# Side-chain swaps in a minibinder against a DUF3052 domain-containing protein

The target is a bacterial DUF3052 domain-containing protein.

Target sequence: MALAAAGYSDTPLPAKLGLKDGMVAAFIALPPELDELADAVNFAQVDRLAEWSAISGSLKYDAVHAFTRQRAEIEDRLGDVETAIKRDGMVWVSWPKKASKVPTDVTEDVIRAEALKRDLVDVKVAAVNEIWSGLKLVIRKDRR

Starting binder sequence: MSPEERARARLRKALSDYKRYVRGGGSKDARDSLYDQIAEARAAALKELPKAEVHRIIDEVLQ

Every structure and effect described here is a computed prediction, and none rests on a binding measurement.

## Round 1: D59K

Lysine replaces D59 in the binder's third helix, where the aspartate forms a salt bridge with target K117 and lies near the like-charged E114. The swap is predicted to be strongly deleterious, leaving no reliable bound arrangement. Probably attraction to K117 turns into repulsion, which E114 cannot offset.

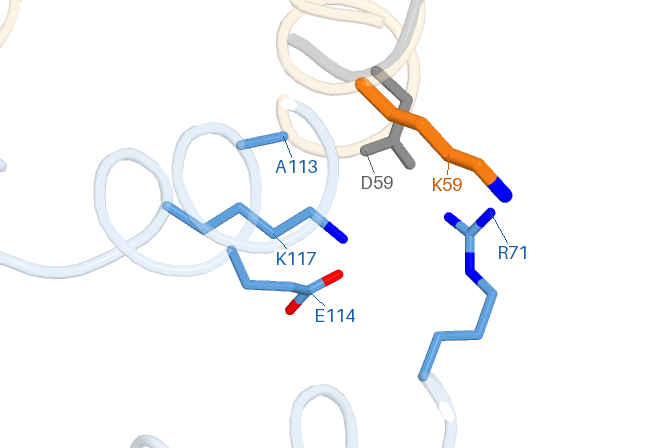
D59K beside target E114 and K117, with the old side chain gray, the new one orange and target residues blue. Only one of the repeated predictions is pictured each time, with dashes for its possible hydrogen bonds; only those that persist from model to model count as bonds in the text.

## Round 2: V22I

V22, in the binder's first helix, rests against target R112. Enlarging it to isoleucine is predicted to be beneficial, and the swap is carried forward. The partner is still R112, so the extra carbon may simply cover the arginine's aliphatic stem better.

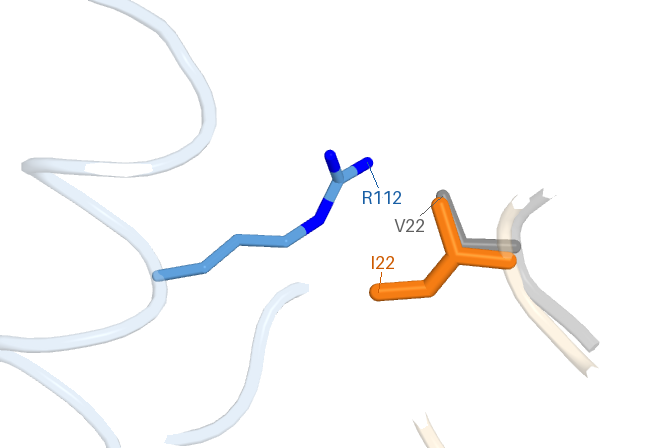
V22I beside target R112.

## Round 3: R23K

The binder's neighbouring R23, which makes no lasting contact with the target, becomes lysine. The predicted effect is neutral, and arginine stays. K23 finds no steady partner either, and the charge is unchanged.

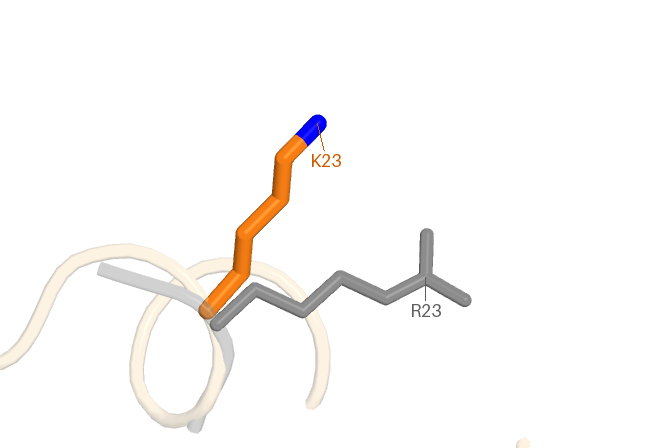
R23K, with no target residue near enough to draw.

## Round 4: I58V

I58, in the binder's third helix, lies against target A113 and K117. Shortening it to valine is predicted to be neutral, and isoleucine stays. Valine reaches both partners, which suggests that the missing carbon contributes little.

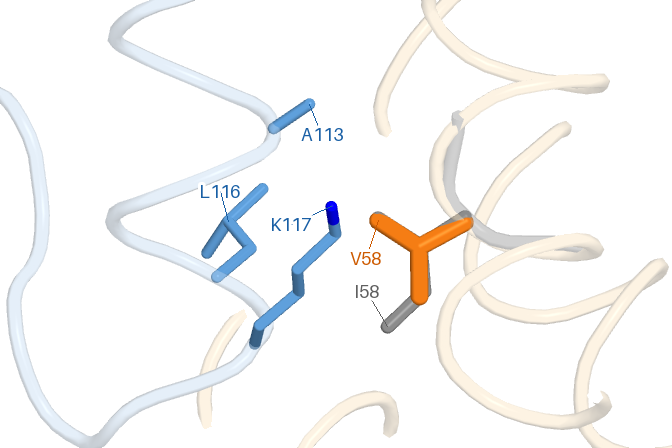
I58V with target A113, L116 and K117.

## Round 5: Y18F, H55R and L62A

Three binder residues change: Y18 touches target R112 and L116 and hydrogen-bonds to D122, H55 touches K117, and L62 touches A113. Together the swaps are predicted to be strongly deleterious, and no convincing complex emerges. The lost hydroxyl, the added charge near K117 and the smaller side chain at 62 could each contribute.

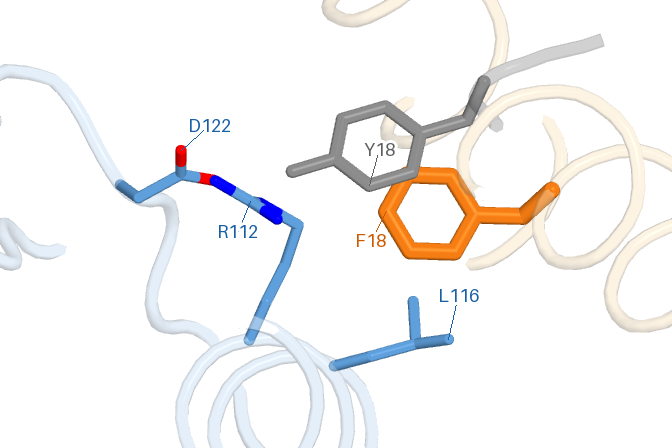
Y18F with target R112, L116 and D122.

## Round 6: D59R

Binder D59, the salt-bridge partner of target K117, now becomes arginine. This is predicted to be strongly deleterious, with the binder's placement uncertain. The parallel with lysine points to charge reversal as the likely cause.

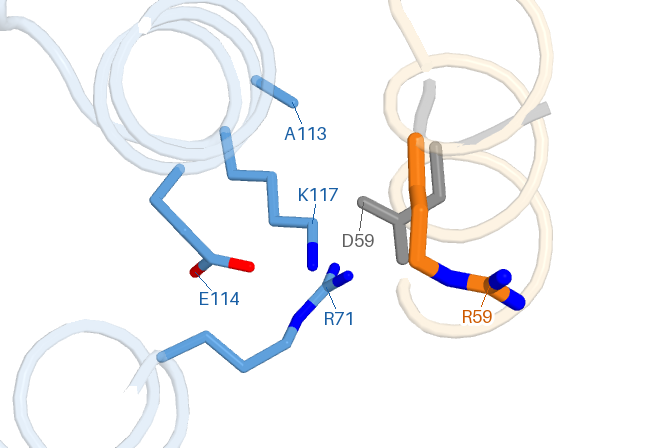
D59R near target E114 and K117.

## Round 7: R31N, I58E and D59K

These swaps alter binder R31, which touches target V123, along with I58 over A113 and K117, and D59 opposite K117. The set is predicted to be strongly deleterious and gives no dependable binding mode. D59K does as much alone, so little can be learned about its companions.

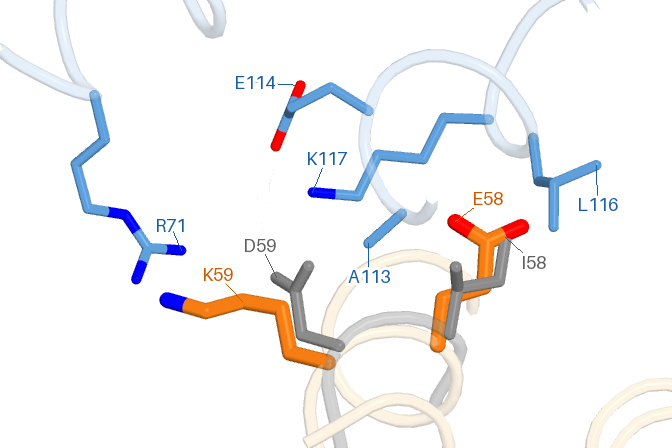
I58E and D59K laid onto the earlier design's pose, near target A113, E114 and K117.

## Round 8: D32Y, R42E and Q63D

Binder D32 pairs with target K141, while R42 pairs with target D119 and hydrogen-bonds to the backbone of L116 and R118. The binder's terminal Q63 contacts target R71, D109 and V110. Replacing all three is predicted to be strongly deleterious, and the complex becomes ill-defined. Plausibly, two salt bridges disappear while the new acids face D119 and D109.

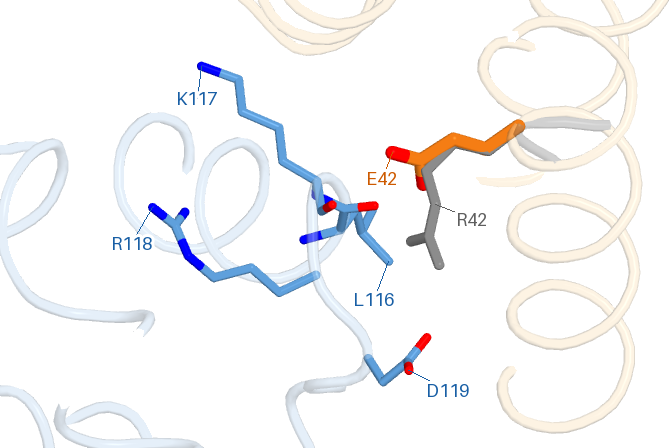
R42E superposed on the earlier design's pose, with target L116, K117, R118 and D119.

## Round 9: R42N

Here only R42 changes, in the binder's second helix, where it engages target L116 through D119. Asparagine is predicted to be deleterious. It merely grazes L116, apparently too short for the backbone hydrogen bonds and lacking the charge to pair with D119.

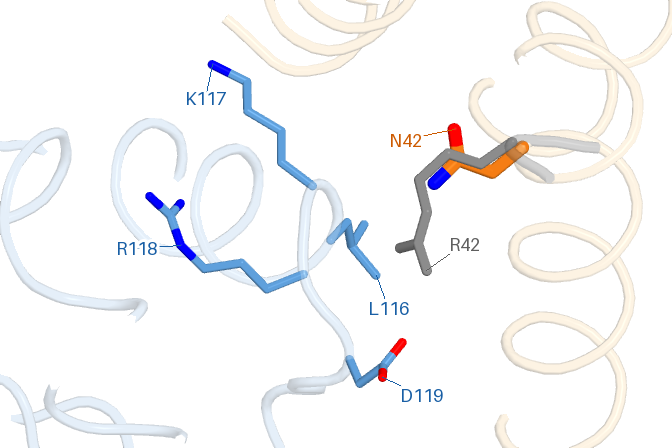
R42N facing target L116 through D119.

## Round 10: R42F

Phenylalanine takes the place of the same binder arginine, with its backbone hydrogen bonds and its bridge to target D119. The prediction is strongly deleterious, with no trustworthy docking. The ring offers neither hydrogen-bond donors nor charge, and its rigid bulk may fit this polar site poorly.

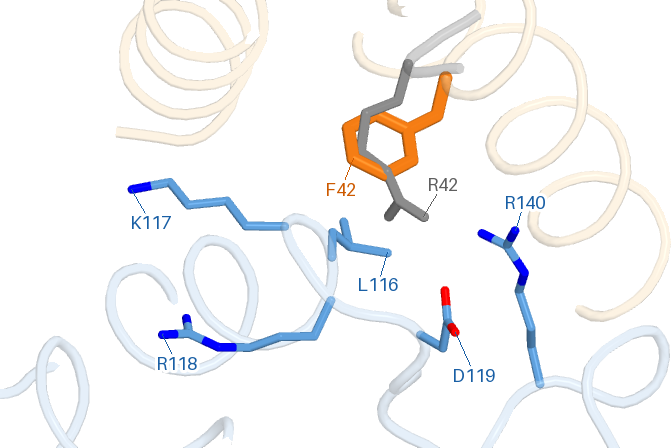
R42F with target L116 through D119 and R140.

## Round 11: Y35R, H55E and D59R

Binder Y35 lies against target L116 and V121 and hydrogen-bonds to D122, while H55 and D59 both meet target K117. Swapping all three is predicted to be strongly deleterious. No clear interface remains, and D59R alone could account for that.

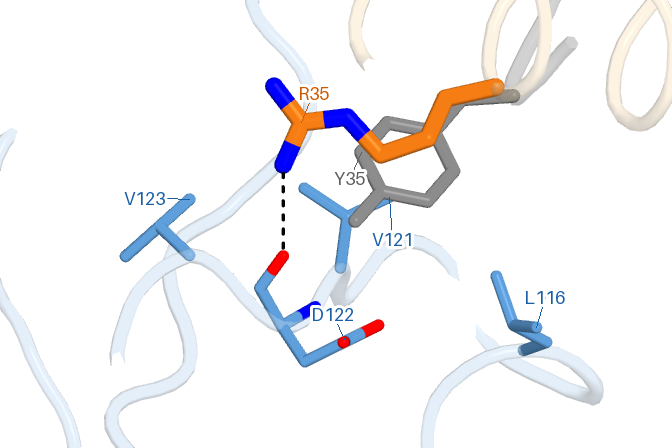
Y35R among target L116, V121, D122 and V123.

## Round 12: D59V

Valine removes the charge with which binder D59 engages target K117. The swap is predicted to be deleterious, though less so than the charge reversals. V59 only brushes target R71, A113 and K117. Binder I58 gains contact with target L116, but Y35 loses a hydrogen bond to D122 and Q63 slips off D109 and V110. The salt bridge thus seems to help position the whole binder.

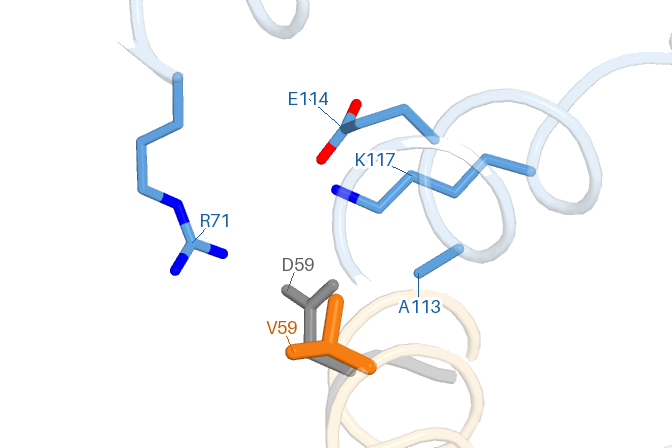
D59V with target R71, A113, E114 and K117.

## Round 13: S27V, R31E and D59R

Binder S27 sits in a loop with no steady target partner, R31 touches target V123, and D59 pairs with K117. The triple swap is predicted to be strongly deleterious, and the binder cannot be placed reliably. D59R again masks whatever the others do.

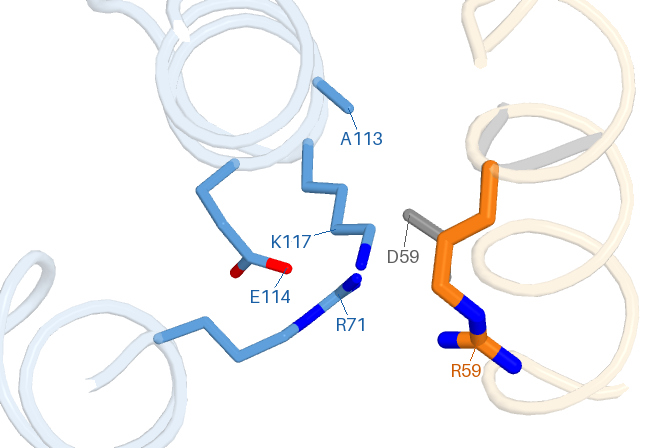
D59R laid onto the earlier design's pose, beside target E114 and K117.

## Round 14: A39Q

The small A39, in the binder's second helix, touches target R140. Glutamine here is predicted to be deleterious. It nevertheless keeps that contact and adds hydrogen bonds to R140 and the L116 backbone, while binder R42 trades its backbone bond to target R118 for one to K117. The contacts do not clearly explain the loss, although burying a polar amide may cost more than its bonds return.

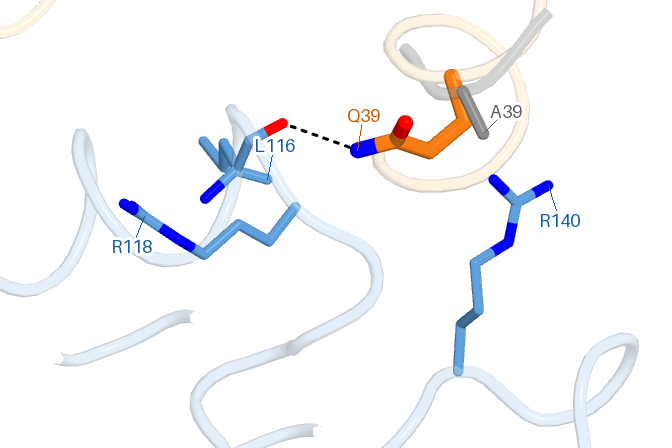
A39Q with target L116, R118 and R140.

## Round 15: A7L, R23K and I38V

In the binder, A7 and R23 have no stable target contacts, and I38 rests on target L116. The combination is predicted to be beneficial and joins V22I in the best design so far.

L7 has no steady partner, K23 forms a salt bridge with target D109, and V38 only skims L116. Binder Y35 gives up its hydrogen bonds to target D122 for the backbone of A115, R118 and L120. No single swap can take the credit, especially as R23K alone is neutral.

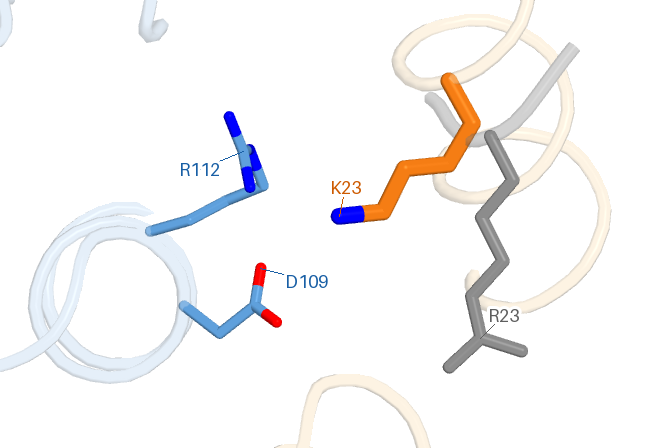
R23K with target D109 and R112.

## Round 16: D36P, H55E and D59Y

Binder D36 forms a salt bridge with target R140, and H55 and D59 contact target K117. These swaps are predicted to be strongly deleterious, yielding no credible complex. Two bridging aspartates vanish and proline may distort the second helix, but the effects cannot be separated.

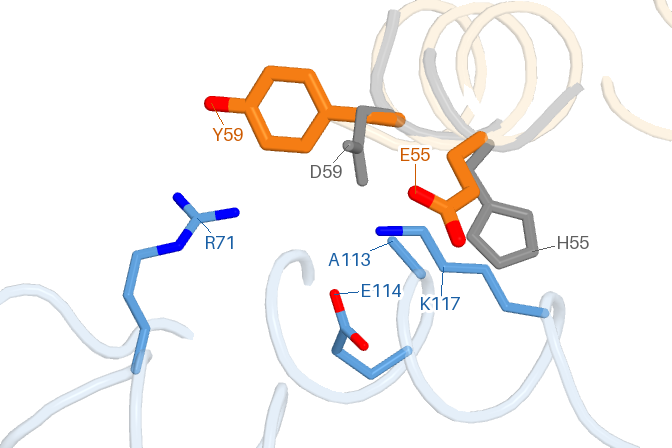
D59Y and H55E superposed on the earlier design's pose, near target A113, E114 and K117.

## Round 17: Q63Y

The binder's terminal Q63 hydrogen-bonds to target R71 and lies against D109 and V110. Tyrosine in its place is predicted to be strongly deleterious. Yet it keeps those interactions and adds packing against R71 and A113, so the contacts leave this result unexplained.

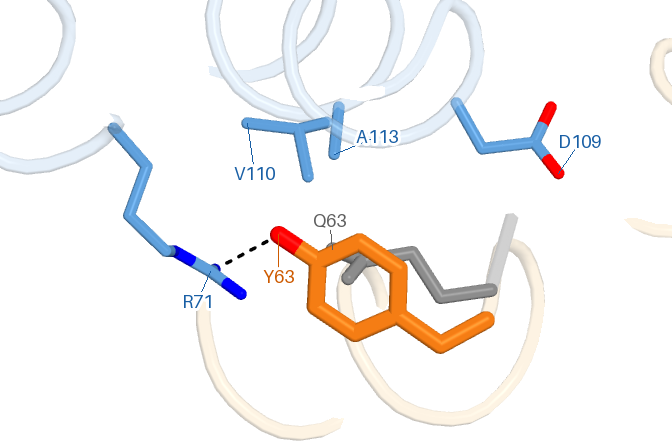
Q63Y among target R71, D109, V110 and A113.

## Round 18: R31Y

R31, in the binder's second helix, leans on target V123. Exchanging it for tyrosine is predicted to be strongly deleterious, with no well-defined bound state. Arginine's flexibility, or its charge near target D122, may matter more than its modest contact suggests.

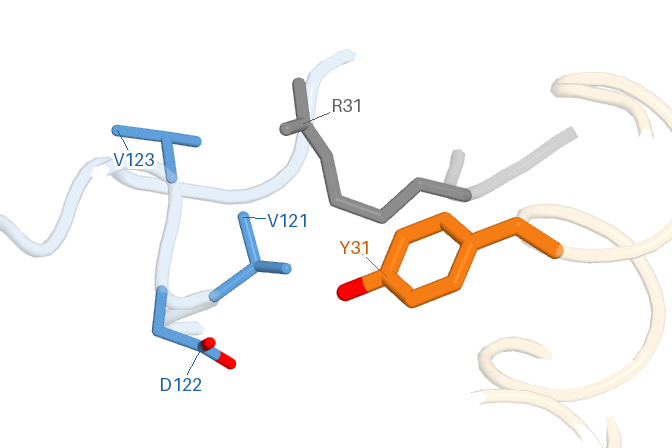
R31Y beside target V121, D122 and V123.

## Round 19: Y35L

In the best design so far, binder Y35 hydrogen-bonds to the target backbone at A115, R118 and L120 and touches L116, D119, L120, V121 and R140. Leucine is predicted to be beneficial and is kept.

L35 contacts only V121. Binder R42 gains a hydrogen bond to the target's K117 backbone, while D36 loses its bridge to R140 and I58 its contact with L116. Perhaps the smaller, nonpolar side chain avoids burying a hydroxyl and lets R42 settle more closely.

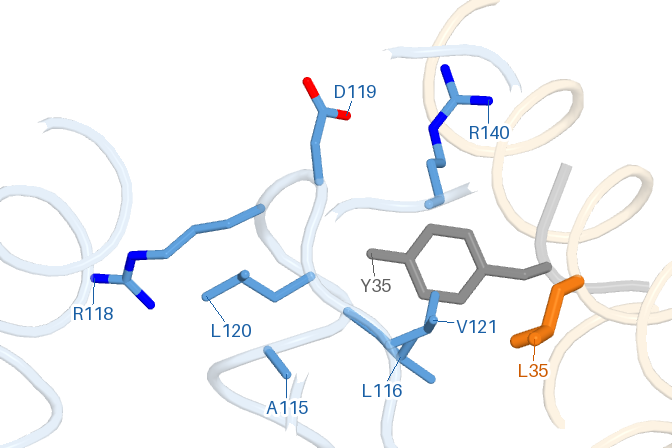
Y35L with target A115, L116, R118 through V121, and R140.

## The resulting design

The best design overall carries A7L, V22I, R23K, Y35L and I38V. It is predicted to be far better than the start, and its interface is modelled with confidence.

Final binder sequence: MSPEERLRARLRKALSDYKRYIKGGGSKDARDSLLDQVAEARAAALKELPKAEVHRIIDEVLQ

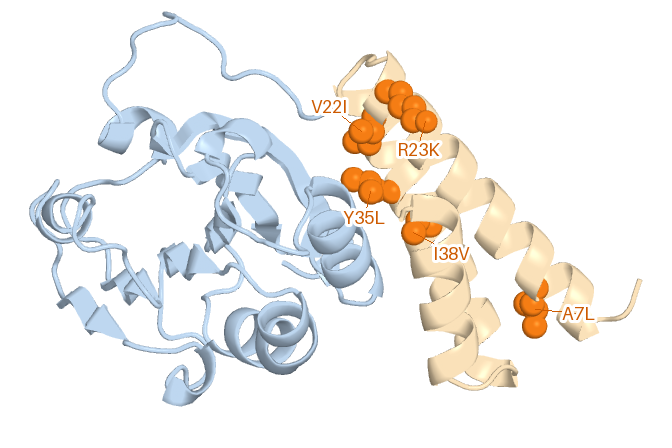
The final complex, with the target pale blue, the binder pale orange and the side chains that differ from the start as orange spheres.

## What this target wants from a binder

The predictions favor two charged anchors on the binder: arginine at 42, pairing with target D119 and hydrogen-bonding to the backbone of L116 through R118, and aspartate at 59, pairing with target K117. They also favor keeping binder R31, which ends up bonded to the target's D122 backbone.

Around these, aliphatic side chains do well: isoleucine at 22 against target R112, leucine at 35 against V121, and isoleucine or valine at 58 against A113 and K117. Binder Y18, H55 and L62 also line the interface, though none is tested alone.

The predictions argue against positive charge at 59, loss of the arginine at 42, glutamine in place of the small A39, and tyrosine at 31 or 63. Extra contacts are no guarantee of improvement: A39Q and Q63Y add them and fare worse, whereas Y35L sheds them and fares better.